# A nanobody against a Streptomyces LexA-type DNA-binding domain protein

The target is a LexA repressor DNA-binding domain-containing protein from Streptomyces sp. L-9-10.

Target sequence: MPRGLSDEYLAFLSAVYVRVVEVGQRAPIQDLEQVTGTKQATLKGHLRAARQRGFLTKVEGKAGGQLTDKAHNILKRIQPGGTTAEDAR

Starting nanobody, numbered sequentially like the target: QVQLVESGGGLVQAGGSLRLSCAASGSISNAAEMGWYRQAPGKQRELVATIILRRITYYADSVKGRFTISRDNAKNTVYLQMNSLKPEDTAVYYCRHVDLRDHELYQYWGQGTQVTVSS

Predicted structure:
């Protein structure tokens, strides 16, 4: 639903998710739930929406993915001069 | 409603140390990201260090090994320990929090604290 899921929200959620998976955290969706207060089933739906809307790539049958150029462009607008975890590897 | 208050800036000689603090006040929620940015005169604001989901740290290349970001697990307070300071670190340092709640993104900035490193 358009009113519930902004581009900025999905892009940033995806960026956090990618970083958590990359550093080897065992329960990335649980970590997101604990900090955001959003239930795990809902977060999984949000990440699915992020993939459908072109912010996050998918890995079949596995957690993870990579941020797309579309997501990076949004993140640059909301984090002036900042970076995601991608360059920190 | 969150208000961020930075403290700990000041004048210090090159090679010295400062510890910045950023306290959140008002309505408190767990931030998905907490971090420090800086802006020197005539330059764009740049990321210095950040903590994601209370545990994952990230540093700009220019400060790695000299600066340490940390947080108080019981509070939404974030610290930046700055060691081996250089004149190039002179800037206004801003605290930023990003909350993900109600399926929206909310970001908050502090007013900034001046750090001046003399040679």
């Amino acid at each position: 639903m358009p009113r519930g899921l902004s581009d900025e929200y999905l892009a940033f959620l995806s960026a956090v998710y990618v970083r958590v998976v990359e550093v080897g955290q065992r329960a990335p969706i649980q970590d997101l739930e604990q900090v955001t207060g959003t239930k795990q089933a809902t977060l999984k739906g949000h990440l699915r929406a992020a993939r459908q809307r072109g912010f996050l790539t998918k890995v079949e049958g596995k957690a993870g993915g990579q941020l797309t150029d579309k997501a990076h462009n949004i993140l640059k607008r909301i984090q002036p001069g900042g970076t995601t975890a991608e360059d920190a590897r | 409603q969150v208000q961020l208050v930075e403290s700990g800036g000041g004048l210090v000689q090159a090679g010295g140390s400062l510890r910045l603090s950023c306290a959140a006040s008002g309505s408190i929620s767990n931030a998905a990201e907490m971090g420090w940015y800086r802006q020197a005169p005539g330059k764009q604001r740049e990321l210095v260090a950040t903590i994601i989901l209370r545990r994952i740290t990230y540093y700009a290349d220019s400060v790695k090994g000299r600066f340490t970001i940390s947080r108080d697990n019981a509070k939404n307070t974030v610290y930046l320990q700055m060691n081996s300071l250089k004149p190039e670190d002179t800037a206004v340092y801003y605290c930023r929090h990003v909350d993900l709640r109600d399926h929206e993104l909310y970001q908050y900035w502090g007013q900034g604290t001046q750090v001046t490193v003399s040679s």

Nothing here is measured in a laboratory: all structures and effects on binding are computational predictions.

## The CDR loops

We begin with Ile56→Met/Arg96→Ser/Leu100→Asn, which is far inferior by the score to the starting design, our template. In the template, Ile56 rests on the target's Val20 and Val23, Arg96 hydrogen-bonds to its Ile78 backbone, and Leu100 nestles among its Tyr9, Phe12 and Leu13. The candidate has no reliable pose. A polar asparagine plausibly suits that greasy patch poorly, but we cannot single out one mutation.

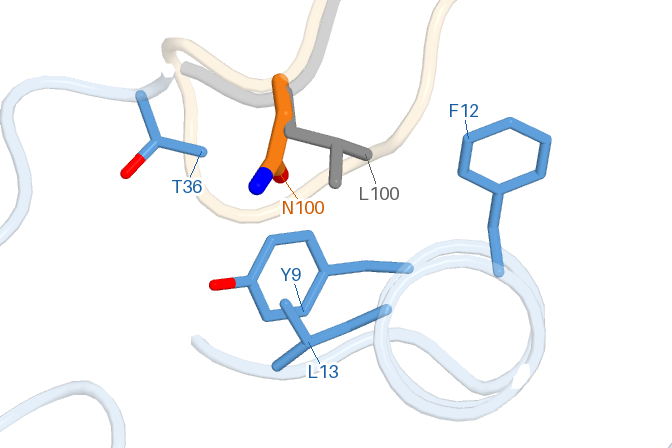
Leu100→Asn, overlaid on the template's pose near Tyr9, Phe12, Leu13 and Thr36, with the old side chain gray, the new one orange and target residues blue. Dashes in these pictures mark polar contacts in a single prediction; only those that persist from model to model count as bonds in the text.

Next comes Ser29→Ala/His103→Pro, and by the score it is inferior. Position 29 in CDR1 makes no lasting contact either way. In CDR3, His103 leans on the target's His46, whereas the proline finds no steady partner and the nanobody docks differently. Losing that contact may contribute.

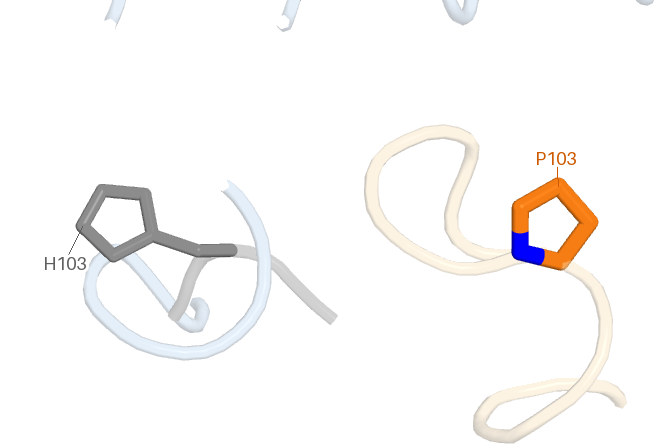
His103→Pro, with the old binder overlaid on the new pose and no target residue close enough to draw.

Gln107→Leu scores level with the template, which we keep. This CDR3 position trades a hydrogen bond to the target's Ile78 backbone for nonpolar contact with the same residue. As the pose shifts, the binder's Ile56 gains the target's Gln25 and its Tyr58 leaves the target's Ala88. The exchanges seem to balance.

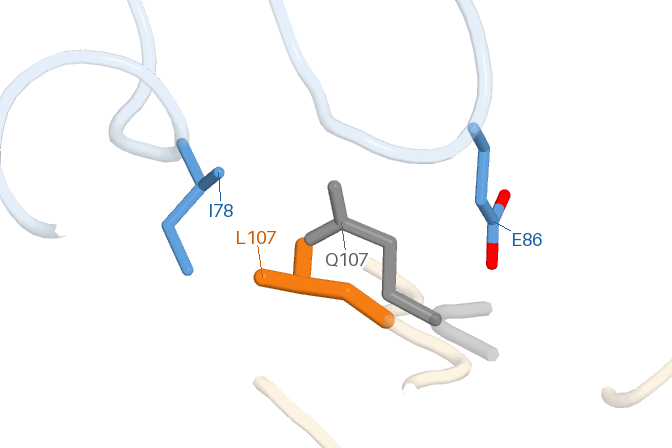
Gln107→Leu beside target Ile78 and Glu86.

## CDR2 and the tip of CDR3

With Leu53→Ile, the candidate is superior by the score and becomes the template. The CDR2 leucine touches the target's Val16, Val20, Asp31, Leu32 and Val35. Isoleucine keeps only Val20, Asp31 and Val35, and the binder's Tyr58 again leaves Ala88. Both side chains suit a largely hydrophobic surface, but the contacts don't explain the gain.

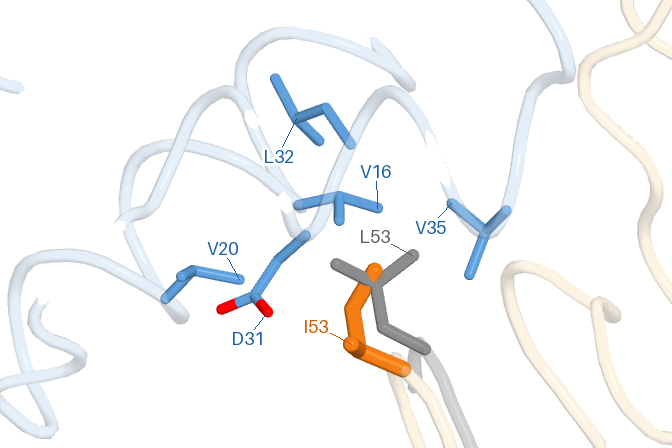
Leu53→Ile among target Val16, Val20, Asp31, Leu32 and Val35.

Now take Ile53→Leu/Asp102→Pro/His103→Pro. It is superior by the score, so all three mutations carry forward. The restored leucine regains the target's Val16 and Leu32 but leaves Asp31. Where Asp102 only grazes the target's Thr36, Pro102 sits against its Tyr9 and His46. Pro103 gives up the histidine's contact with His46, keeps the one with Leu5, and hydrogen-bonds through its backbone to the target's Ser6. In the shifted pose, the binder's Leu105 also picks up the target's Glu8 and Tyr9.

Remember that Pro103 appeared earlier, without Pro102, in an inferior candidate. Prolines restrict the backbone, so perhaps the pair together shapes the loop to fit this site.

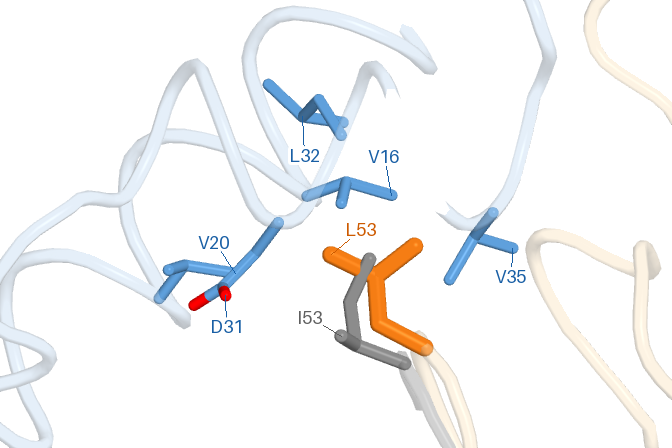
Ile53→Leu among target Val16, Val20, Asp31, Leu32 and Val35.

Pro102→Val/Tyr106→Asn proves far inferior by the score. The nanobody settles in another pose, with Val102 against the target's Lys76 instead of Tyr9 and His46. Position 106 has no steady contact before or after. This fits a shaping role for the proline, although losing the tyrosine could also disturb the loop.

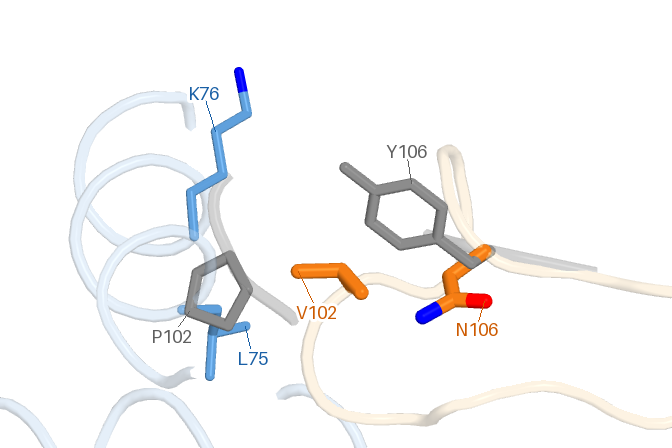
Pro102→Val/Tyr106→Asn near target Leu75 and Lys76, with the old binder overlaid on the new pose.

## Around the rim

On the current template, Gln107→Leu makes no appreciable difference to the score and is not kept. Once more, a hydrogen bond to the target's Ile78 backbone gives way to nonpolar contact, suggesting that either interaction will serve.

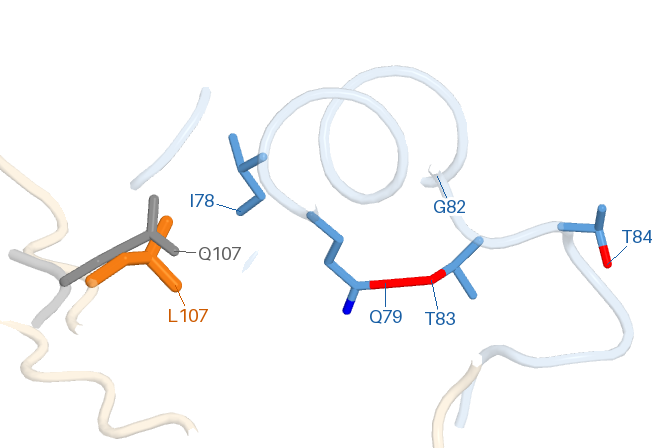
Gln107→Leu near target Ile78, Gln79 and Gly82.

Ser29→Phe/Arg55→Ser comes out about even by the score, so the template stands. Ser29 just brushes the target's Val35, and phenylalanine finds no lasting partner. In CDR2, Arg55 hydrogen-bonds to the target's Gln25 and forms a salt bridge with its Asp31, while the short serine scarcely reaches Gln25. Such polar contacts may be worth little when water can replace them.

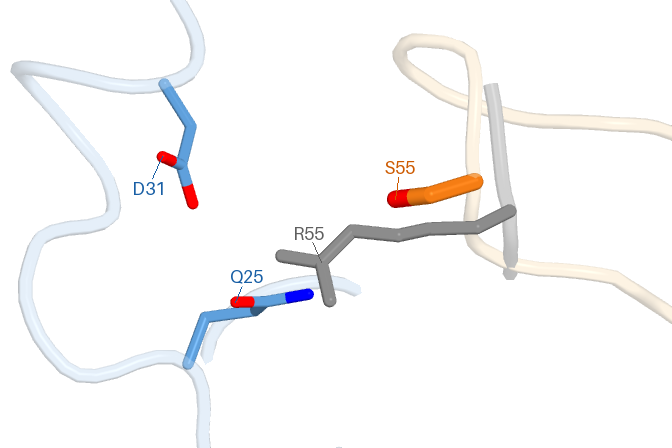
Arg55→Ser beside target Gln25 and Asp31.

For Ala32→Leu/Gln107→His, the result is far inferior by the score. The CDR1 alanine hardly reaches the target's Val35, whereas leucine meets its Phe12 and Val16. His107 retains the hydrogen bond to the target's Ile78 backbone and also lies against that residue. These added contacts don't account for the drop, though the larger leucine may crowd neighboring loops.

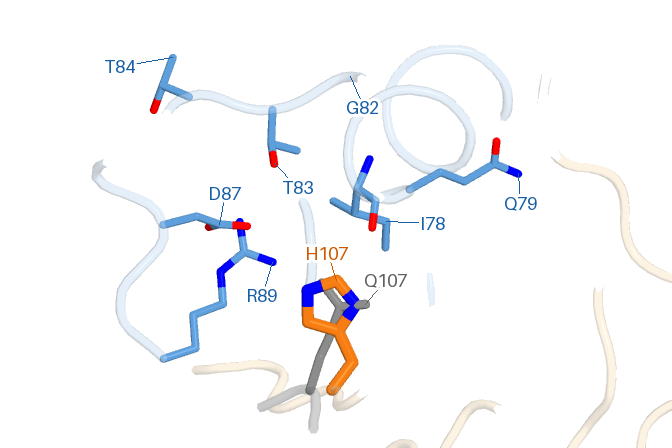
Gln107→His near target Ile78, Gln79, Gly82 and Thr83.

## The CDR3 flanks and Phe12

The candidate carrying Ala32→Ser/Arg96→Asp/Tyr106→Leu is far inferior by the score, and no dependable pose emerges. In this template, Ala32 and Arg96 touch the target only lightly, the arginine at Phe12, Ile78 and Gln79, and Tyr106 has no steady contact. Reversing the charge at 96 could upset the base of CDR3, but the three effects cannot be separated.

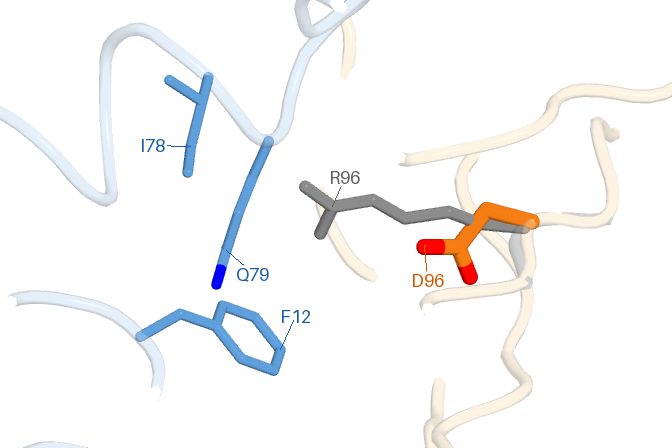
Arg96→Asp, overlaid on the template's pose near target Phe12, Ile78 and Gln79.

Consider Val98→Ala/Leu105→Asp: by the score, far inferior to the template. Both original side chains cover the target's Phe12, and Leu105 also reaches its Glu8, Tyr9 and Ile78. Neither replacement holds a contact, and the pose changes. Shrinking one hydrophobic group and charging the other, close to an acidic glutamate, probably dismantles this cluster.

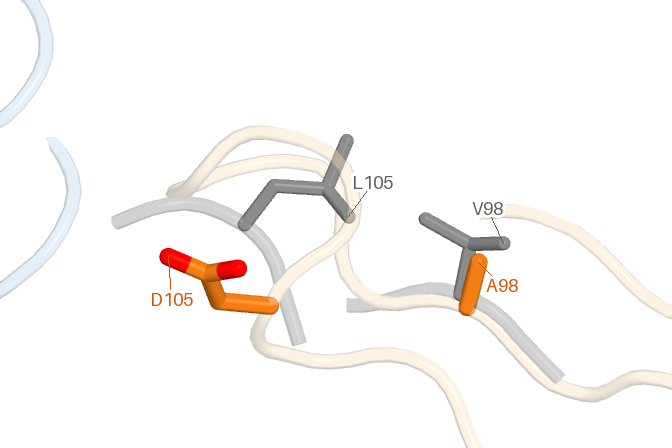
Val98→Ala/Leu105→Asp, with the old binder overlaid on the new pose and no target residue close enough to draw.

Val98→Ile/Asp99→Tyr gives a candidate superior by the score, and we adopt it as the template. Ile98 stays on the target's Phe12, now with an extra carbon. Neither residue at 99 steadily contacts the target. The pose shifts, and the binder's Gln107 loses its hydrogen bond to Ile78. Fuller coverage of Phe12 is a reasonable guess, but the tyrosine might equally help from within the loop.

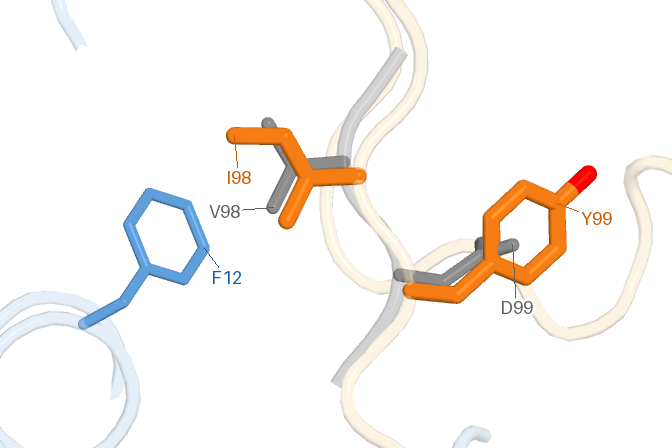
Val98→Ile/Asp99→Tyr beside target Phe12.

## The edge of CDR2

Arg55→Ser, now on its own, leaves the score essentially unchanged, and the template stays. The hydrogen bond to the target's Gln25 disappears, while the binder's Glu104 gains one to the target's Ser6. Again the arginine looks dispensable.

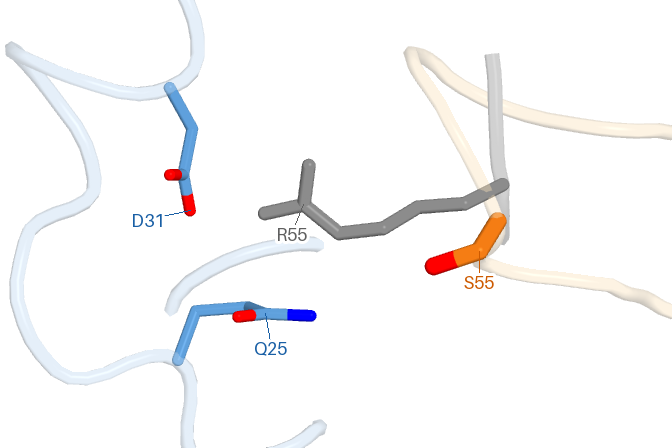
Arg55→Ser near target Gln25 and Asp31.

By the score, Tyr58→Lys is on a par with the template and is not carried forward. Tyrosine lies against the target's Ala85; lysine has no steady partner. The binder's Thr57 gains a backbone hydrogen bond to the target's Arg19, and its Arg55 loses the bond to Gln25. This edge appears to tolerate rearrangement.

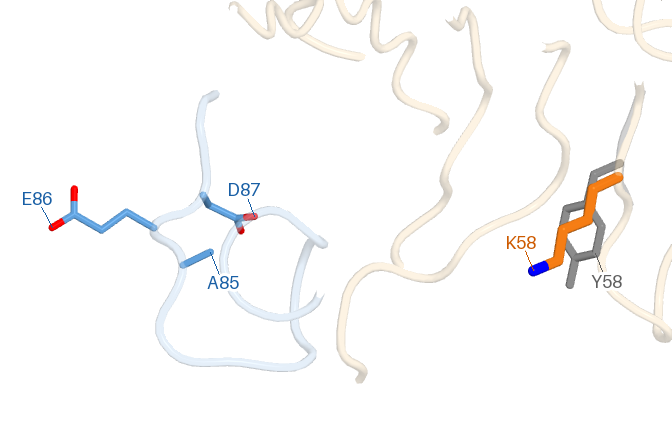
Tyr58→Lys near target Ala85, Glu86 and Asp87.

## The CDR3 tip and the hydrophobic face

Pro103→Asp is far inferior by the score. Aspartate keeps the target's Leu5 and the backbone-to-backbone bond with Ser6, and even adds Gly4, but the other bond to Ser6 goes. Meanwhile the binder's Pro102 loses Tyr9 and His46, and its Leu105 loses Ile78. We can infer that, alongside Pro102, this proline helps hold its neighbors against the target.

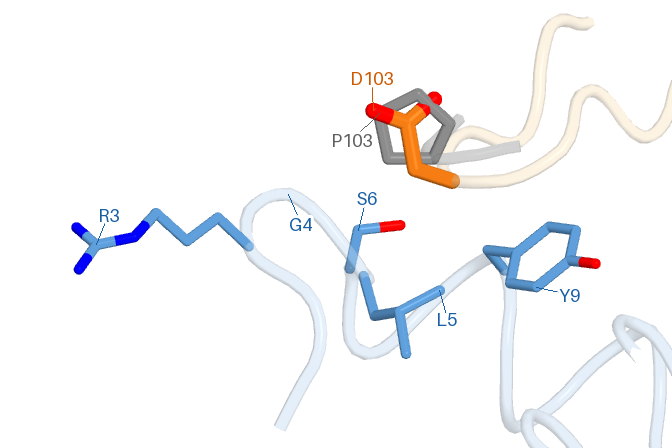
Pro103→Asp near target Gly4, Leu5, Ser6 and Tyr9.

Changing Leu53→His yields a candidate far inferior by the score. Leucine fits among the target's Val16, Val20, Asp31, Leu32 and Val35; histidine merely skims Gln34 and Val35 in a shifted pose. This pocket accepts leucine or isoleucine, so a flat, polar ring is probably the wrong shape and chemistry for it.

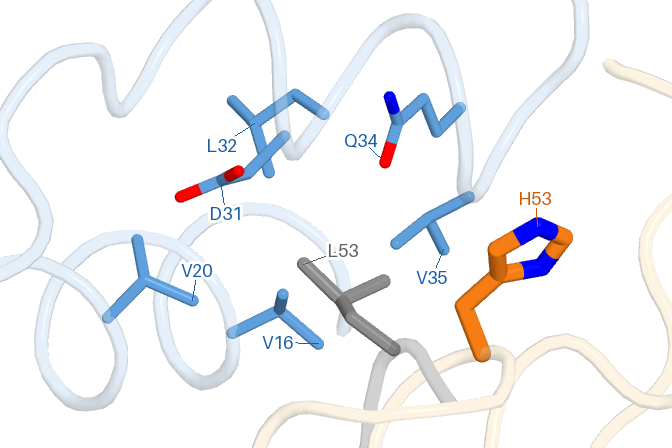
Leu53→His near target Val16, Val20, Asp31, Leu32, Gln34 and Val35.

Tyr58→Asn/Ile98→Phe/Leu100→Arg lands far inferior by the score, with no trustworthy pose. In the template, Tyr58 meets the target's Ala85, Ile98 its Phe12, and Leu100 its Tyr9, Phe12, Leu13 and Thr36. Since position 58 tolerates lysine, suspicion falls on the bulky ring at 98 and the charge at 100, though neither is tested alone.

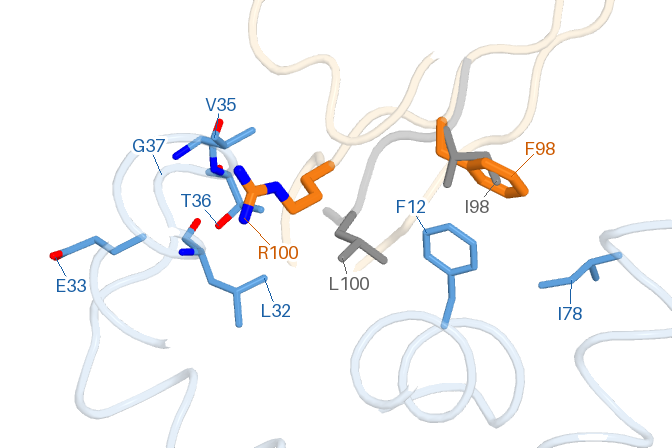
Ile98→Phe/Leu100→Arg, overlaid on the template's pose near target Phe12, Leu32, Val35 and Thr36.

## What the target wants

The best design carries Val98→Ile/Asp99→Tyr/Asp102→Pro/His103→Pro. It is far superior to the start by the score, and its interface is predicted with confidence.

Final sequence: QVQLVESGGGLVQAGGSLRLSCAASGSISNAAEMGWYRQAPGKQRELVATIILRRITYYADSVKGRFTISRDNAKNTVYLQMNSLKPEDTAVYYCRHIYLRPPELYQYWGQGTQVTVSS

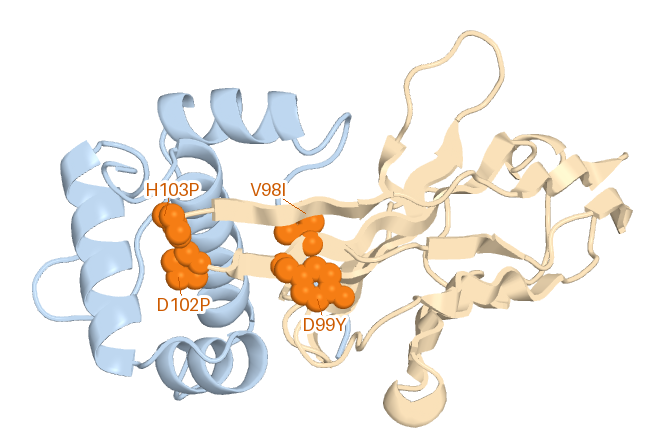
The final complex, with the target pale blue, the binder pale orange and side chains that differ from the start as orange spheres.

The predictions favor aliphatic side chains on the target's hydrophobic helical face. In CDR3, Ile98, Leu100 and Leu105 surround the target's Phe12, with the leucines also reaching Tyr9. In CDR2, leucine or isoleucine at 53 sits between the target's Val20 and Val35, flanked by the binder's Ile52 and Ile56. At the CDR3 tip, they favor paired prolines at 102 and 103, which meet the target's Leu5, Ser6, Tyr9 and His46. Tyr99 accompanies Ile98 in the best design, though its own contribution is unknown.

Binder positions 55, 58 and 107 look more forgiving. The predictions argue against histidine at 53 and aspartate at 103. On evidence from combined mutations only, they also favor keeping Ala32, Arg96, Pro102 and Tyr106, avoiding polar or charged groups at 100 and 105, and keeping 98 a medium-sized aliphatic residue.